# Nanobody design against a putative anti-sigma factor antagonist

The site on this putative anti-sigma factor antagonist from *Ilumatobacter* posed a mixed chemical problem. Its strand, helix and loop residues placed aliphatic side chains among charged ones, so a binder had to cover nonpolar surface without burying polar groups unpaired.

Target sequence: MREPSGQLDLEIVVRGEIGHPRAELRVAGEFDRLQVGRFDKAATALSEAIEQLTVDLSRTTIIDSAALGSLVRLRHALDRRGCTLRVVVATPFQETVLRVSGLFDFLGVEVGDRP

Starting nanobody (VHH): QVQLVESGGGLVQAGASLRLSCAASGSTSSIRIIKMGWYRQAPGKQRELVAAILGDGELKNYADSVKGRFTISRDRAKNMVYLQMNSLKPEDTAVYYCNFLVQRNSNLDESWGQGTQVTVSS

Modelled complex:
């Protein structure tokens, strides 16, 4: 039995206006236990310099319990520093994962189109 | 791997100005710079963000304690980042660190300099 090797692509887009910097962390591929460390490091480093972070999961193919745990830890960390978190999903499967986990409202999940 | 070297620190009197420089070197092909920033750490305190440039443009963010006195800028051609520090105060005394967050292919890479001391006497 072959387990797929986790492949996670992270893309950062900086946005905002003078004095109100924002960023989008776009996550593509397999967001799972093998990849949460890369995500955590990127999100932490980016959030120190911005007032809003959008985590865009619209291109993910896997989101497991470790990834959900990472998002919860991120929400708590951002709340402590006054940085607003938005989480975006696009597919019914992604939306279902967030809803059945009980995290949809806690993470402020939005259902949208890919940017 | 990007290597960062700070310079321009020193001992000055309150009210003076200093300009810190950060030179980036090493493997720079196929990278996209996400954040270039200056952090500082005073004795007995945690490291804090001072100023950052985000993305390709001139979107800048400053700590409240330095707004109006400090200016961050870059020279794209020379891979240099500067921090102009005006109206220096004793509370600005700290080791100042340069920090780059870059994207290389599908990976993010964070680099720190070794620091440069700024001491402001009253």
């Amino acid at each position: 039995m072959r387990e797929p090797s986790g492949q996670l692509d992270l893309e950062i887009v900086v946005r905002g206006e003078i004095g109100h910097p924002r960023a989008e962390l776009r996550v593509a591929g397999e967001f799972d236990r093998l990849q949460v460390g890369r995500f955590d490091k990127a999100a932490t480093a980016l959030s120190e310099a911005i007032e809003q972070l959008t985590v865009d999961l619209s291109r993910t193919t896997i989101i497991d319990s470790a990834a959900l745990g990472s998002l919860v830890r991120l929400r708590h960390a951002l709340d402590r520093r006054g940085c607003t978190l938005r989480v975006v999903v696009a597919t019914p499967f992604q939306e279902t994962v967030l809803r059945v986990s009980g995290l949809f409202d806690f993470l402020g999940v939005e259902v949208g189109d890919r940017p | 791997q990007v290597q960062l070297v700070e310079s321009g620190g020193g001992l000055v009197q309150a009210g003076a100005s200093l300009r810190l420089s950060c030179a980036a070197s090493g493997s720079t092909s196929s990278i996209r710079i996400i954040k270039m920033g200056w952090y500082r750490q005073a004795p007995g305190k945690q490291r804090e963000l001072v100023a950052a440039i985000l993305g390709d443009g001139e979107l800048k963010n400053y700590a409240d304690s330095v707004k109006g006195r400090f200016t961050i800028s870059r020279d794209r051609a020379k891979n240099m980042v500067y921090l102009q520090m005006n109206s220096l105060k004793p509370e600005d005394t700290a080791v100042y660190y340069c920090n780059f967050l870059v994207q290389r292919n599908s990976n993010l890479d964070e680099s720190w300099g070794q620091g440069t001391q700024v001491t402001v006497s009253s």

All structures and changes in binding were computed, not measured. Numbering is sequential along each chain, not by an antibody scheme. Each variant was made by mutating the baseline, the best binder up to that point.

## 1. K35L and L54M

Binder Lys35 (CDR1) hydrogen-bonded to the backbone of target Ala45, and Leu54 (CDR2) lay against target Val14 and Pro21. The changes seemed to hurt predicted binding badly. The variant had no reliable pose, so its contacts offered no explanation.

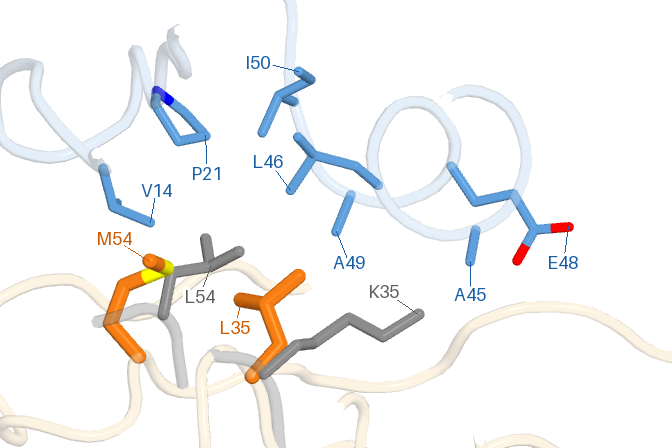
K35L and L54M overlaid on the baseline pose near target Val14, Pro21 and Ala45, with old side chains gray, new ones orange and target residues blue. In every panel, a dashed line is a polar contact in that particular model; the text follows the consensus of the predictions, so the two can differ.

## 2. R32G and E110D

Binder Arg32 (CDR1) hydrogen-bonded to the backbone of target Ile12, while Glu110 (CDR3) grazed target Ala45. With both mutations in place, the binder was predicted to bind worse. Its placement was uncertain, though glycine could have loosened CDR1.

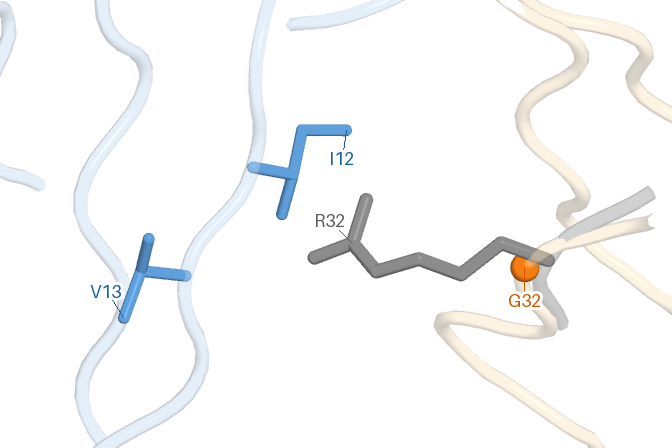
R32G beside target Ile12 and Val13.

## 3. G55S, L101W and Q103I

Binder Gly55 (CDR2) brushed target Val14. In CDR3, Leu101 rested on target Ala45 and Gln103 hydrogen-bonded to the backbone of target Leu10. Against the baseline, predicted binding was worse. No dependable pose emerged, leaving tryptophan's bulk and the lost amide as possible causes.

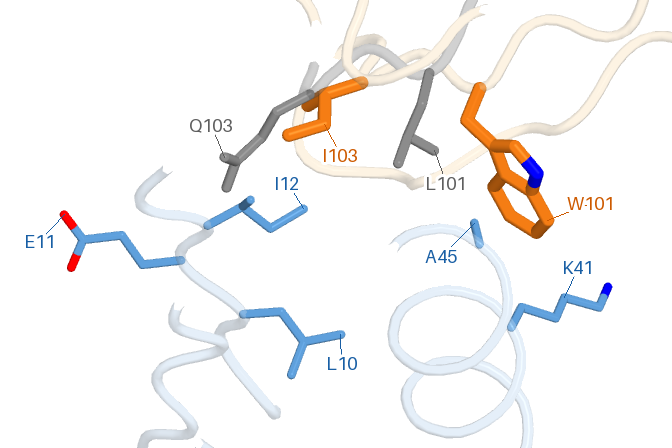
L101W and Q103I near target Leu10, Ile12 and Ala45.

## 4. K35Q and Q103Y

Binder Lys35 and Gln103 hydrogen-bonded to the target backbone at Ala45 and Leu10, respectively. Following these mutations, the binder was expected to bind far more weakly. It could not be placed confidently, perhaps because links to helix and strand were disturbed together.

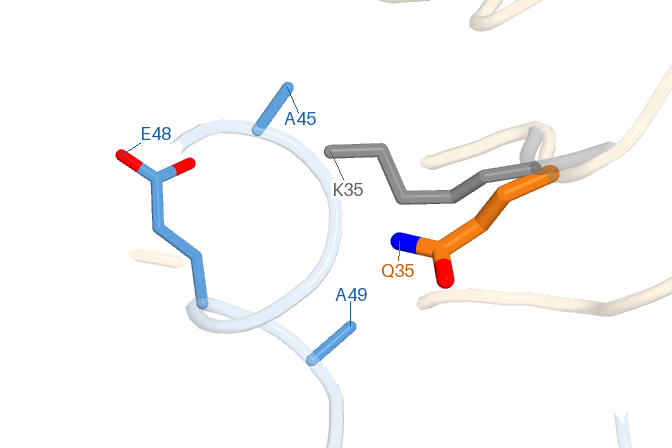
K35Q overlaid on the baseline pose near target Ala45, Glu48 and Ala49.

## 5. G55L and Q103M

Binder Gly55 scarcely reached target Val14, while Gln103 bonded to the backbone of target Leu10. The changes seemed to hurt modelled binding. The pose was unresolved; methionine resembles glutamine in size but cannot donate its hydrogen bonds, which may have mattered.

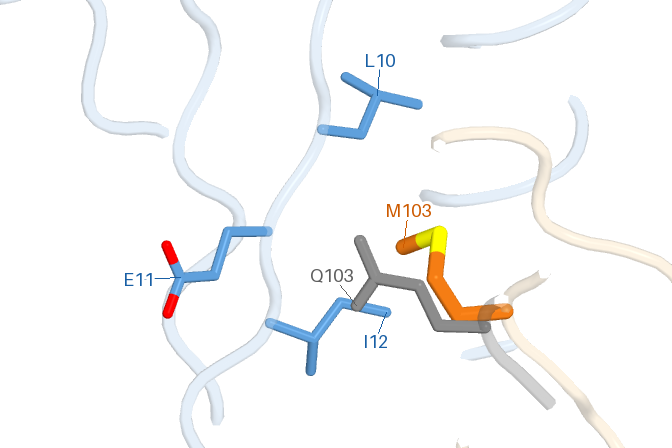
Q103M beside target Leu10, Glu11 and Ile12.

## 6. G57K and N107D

Binder Gly57 (CDR2) had no lasting target contact, and Asn107 (CDR3) hydrogen-bonded to target Arg38 on a helix. With both mutations in place, the binder was predicted to bind far better, and it became the baseline.

Asp107 formed a salt bridge with target Arg38, while Lys57 remained unengaged. Binder Leu59 gained contact with target Gly16 and Ile18, and binder Gln103 added a hydrogen bond to the backbone of target Ile12. Giving the arginine an oppositely charged partner probably drove the gain, although neither mutation was tested alone.

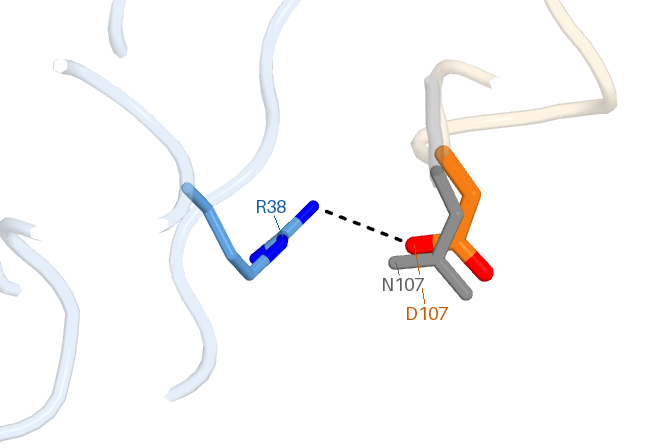
N107D beside target Arg38.

## 7. R32M and S106P

Binder Arg32 bonded to the backbone of target Ile12. Ser106 (CDR3) touched and hydrogen-bonded to target Asp9, and its backbone bonded to target Arg38. Relative to the baseline, computed binding was worse.

Met32 made no persistent contact, and Pro106 only skimmed target Asp9, Leu10 and Arg38. The lost hydrogen bonds likely outweighed a new contact between binder Gln103 and target Glu11.

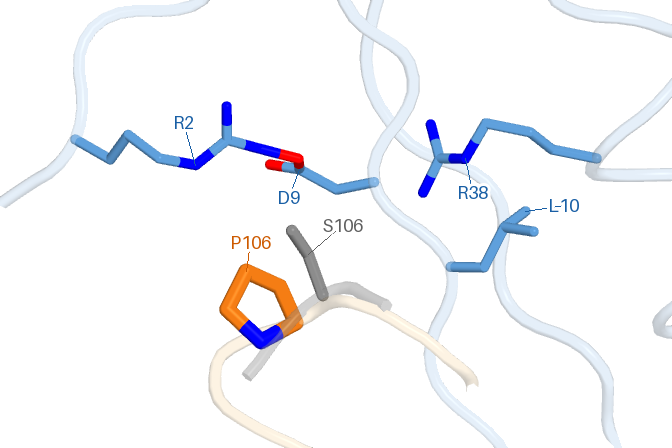
S106P near target Asp9, Leu10 and Arg38.

## 8. A52L and Q103W

Binder Ala52 (CDR2) grazed target Ala49, and Gln103 bonded to the target backbone at Leu10 and Ile12. Following the mutations, predicted binding was far weaker.

Leu52 pressed against target Ala49, while Trp103 covered target Leu10 and Ile12 without hydrogen bonds. Binder Leu59 shifted from target Glu17 and Ile18 toward Arg15. Added bulk may have displaced the binder, and nonpolar contact apparently substituted poorly for backbone bonding.

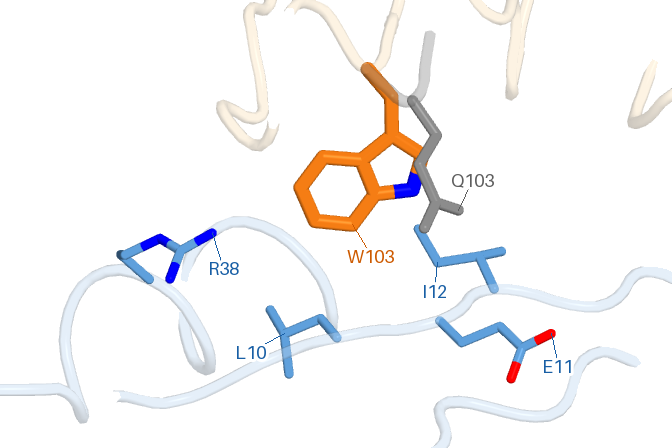
Q103W near target Leu10, Ile12 and Arg38.

## 9. T28I and L59I

Binder Thr28 (CDR1) had no regular contact, while Leu59 (CDR2) lay along the target loop from Gly16 to Ile18. The changes seemed to leave predicted binding about the same and were not kept.

Ile28 stayed unengaged, Ile59 met target Gly16 and Pro21, and the backbones of binder Lys60 and target Gly19 formed a hydrogen bond. Gains and losses plausibly cancelled.

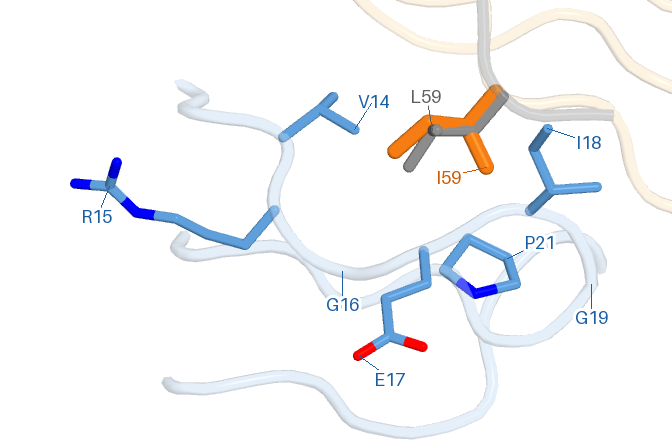
L59I near target Gly16, Ile18, Gly19 and Pro21.

## 10. L54V, L59W and D107L

Binder Leu54 touched target Val14, Pro21 and Ala49, Leu59 lined target Gly16 to Ile18, and Asp107 paired with target Arg38. With all three mutations in place, the binder was expected to bind far worse.

Val54 reached only target Val14, Trp59 traded target Glu17 for Pro21, and Leu107 hardly met target Arg38. The missing salt bridge and reduced coverage at position 54 were both likely costs.

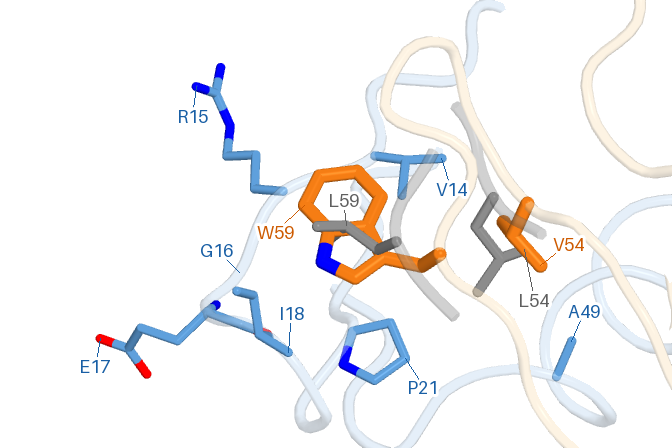
L54V and L59W near target Val14, Gly16, Ile18 and Pro21.

## 11. L101I and S106G

Binder Leu101 rested on target Ala45 and Leu46, while Ser106 bonded to target Asp9 and Arg38. Against the baseline, modelled binding was far worse.

Ile101 lost target Leu46, Gly106 kept only its backbone bond to target Arg38, and binder Gln103 no longer bonded to target Ile12. Altered branching and a more flexible backbone may together have unsettled CDR3.

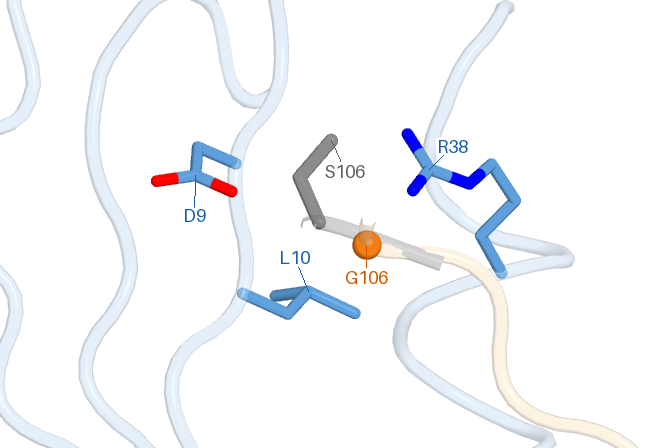
S106G near target Asp9, Leu10 and Arg38.

## 12. S106R and L108I

Binder Ser106 bonded to target Asp9 and Arg38, and Leu108 (CDR3) sat against target Ile12 and Ala42. Following these mutations, the binder was predicted to bind more strongly, and both were carried forward.

Arg106 formed a salt bridge with target Asp9, and its backbone now bonded to that of target Leu10. Ile108 kept leucine's partners, and binder Gln103 gained contact with target Glu11. The new polar pairing seemed the likelier cause, but it was not isolated.

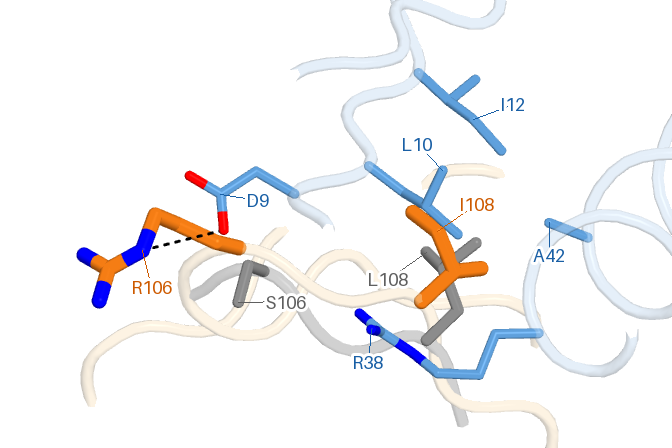
S106R and L108I near target Asp9, Leu10, Ile12 and Ala42.

## 13. A52L, L59E and I108F

Binder Ala52 brushed target Ala49, Leu59 covered target Gly16 to Ile18 and Pro21, and Ile108 touched target Ile12 and Ala42. The changes seemed to hurt predicted binding severely.

Leu52 leaned on target Ala49, and Phe108 additionally reached target Leu10 and Lys41. Glu59 retained target Ile18 and bonded to the backbone of target Gly19. However, binder Leu49 and Leu54 both lost target Ala49, suggesting that the larger residues pushed existing contacts apart.

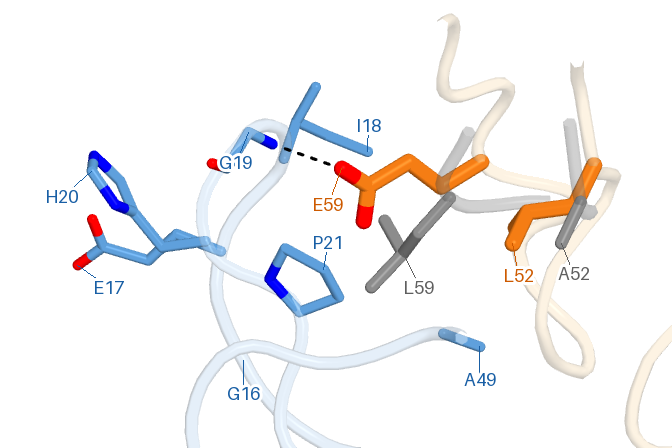
A52L and L59E near target Ile18, Gly19 and Ala49.

## 14. K35W and K60T

Binder Lys35 bonded to the backbone of target Ala45, and Lys60 (CDR2) lightly touched target Gly19. With these mutations in place, computed binding was far worse. No trustworthy pose resulted, as with the earlier Lys35 replacements. This pattern implicated the lysine, although it was never mutated alone.

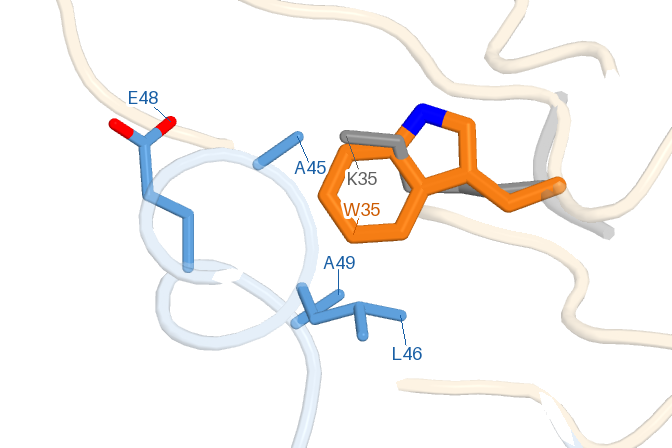
K35W near target Ala45, Leu46, Glu48 and Ala49.

## 15. S30N, A52V and N61T

Binder Ser30 (CDR1) had no stable contact, and Ala52 grazed target Ala49. Asn61 (CDR2) touched target Pro21 and bonded to the backbone of target Ala49. Compared with the baseline, predicted binding was better, and all three mutations were kept.

Thr61 preserved the hydrogen bond and now nestled against target Ala49 instead of Pro21, while binder Ile108 gained target Glu11. Asn30 remained unengaged and Val52 marginal. Threonine's combination of hydroxyl and methyl groups may have helped, though the contributions could not be separated.

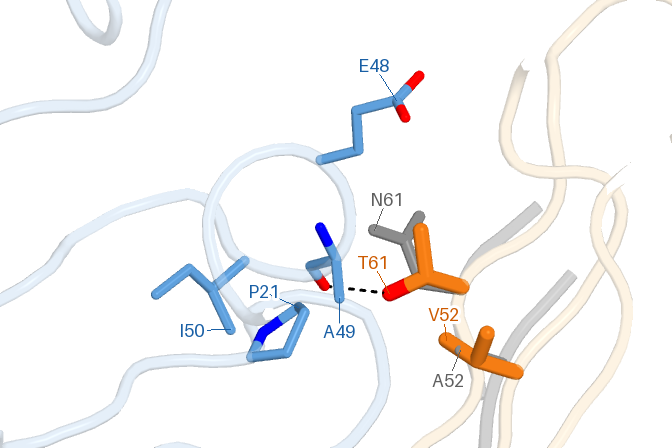
A52V and N61T near target Pro21 and Ala49.

## 16. I108A and E110L

Binder Ile108 contacted target Leu10, Glu11, Ile12 and Ala42, while Glu110 skimmed target Ala45. Following the mutations, the binder was expected to bind far more weakly.

Ala108 only brushed target Ile12 and Ala42, and binder Leu49 and Leu54 lost contacts. Leu110 settled on target Ala45, and binder Lys35 formed a salt bridge with target Glu48, but these gains apparently could not offset the lost nonpolar packing.

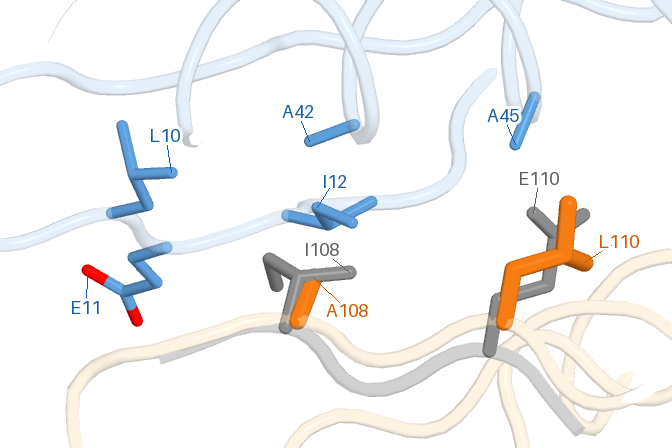
I108A and E110L near target Ile12, Ala42 and Ala45.

## The resulting design

Variant 15 was best overall, carrying S30N, A52V, G57K, N61T, S106R, N107D and L108I. Its interface was modelled confidently, and it was predicted to bind far better than the starting nanobody.

Final sequence: QVQLVESGGGLVQAGASLRLSCAASGSTSNIRIIKMGWYRQAPGKQRELVAVILGDKELKTYADSVKGRFTISRDRAKNMVYLQMNSLKPEDTAVYYCNFLVQRNRDIDESWGQGTQVTVSS

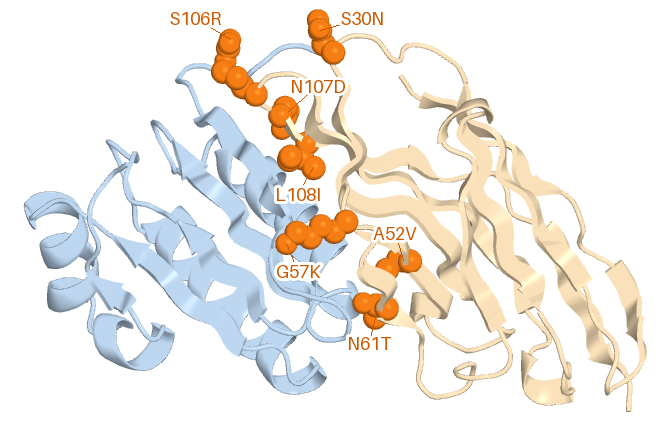
The final complex, with the target pale blue, the binder pale orange and side chains that differ from the start as orange spheres.

## What the predictions favored

Because mutations came in groups, preferences at single positions remained inferences. In CDR3, the predictions favored complementary charges, with Arg106 facing target Asp9 and Asp107 facing target Arg38. They also favored polar side chains that bonded to the target backbone: binder Arg32, Lys35, Thr61 and Gln103.

Medium-sized aliphatic residues carried the nonpolar interface. Binder Leu54 and Leu59 covered target Val14, Pro21 and the intervening loop, binder Leu49 and Leu101 lay on helical surface, and binder Ile108 bridged target Ile12 and Ala42.

The predictions disfavored variants that replaced binder Lys35 or Gln103, or that placed leucine at 52 or 107, proline or glycine at 106, or alanine or phenylalanine at 108. Every variant that introduced an aromatic residue also fared worse, so the favored approach was to match charges and refine aliphatic fit while preserving hydrogen bonds to the target backbone.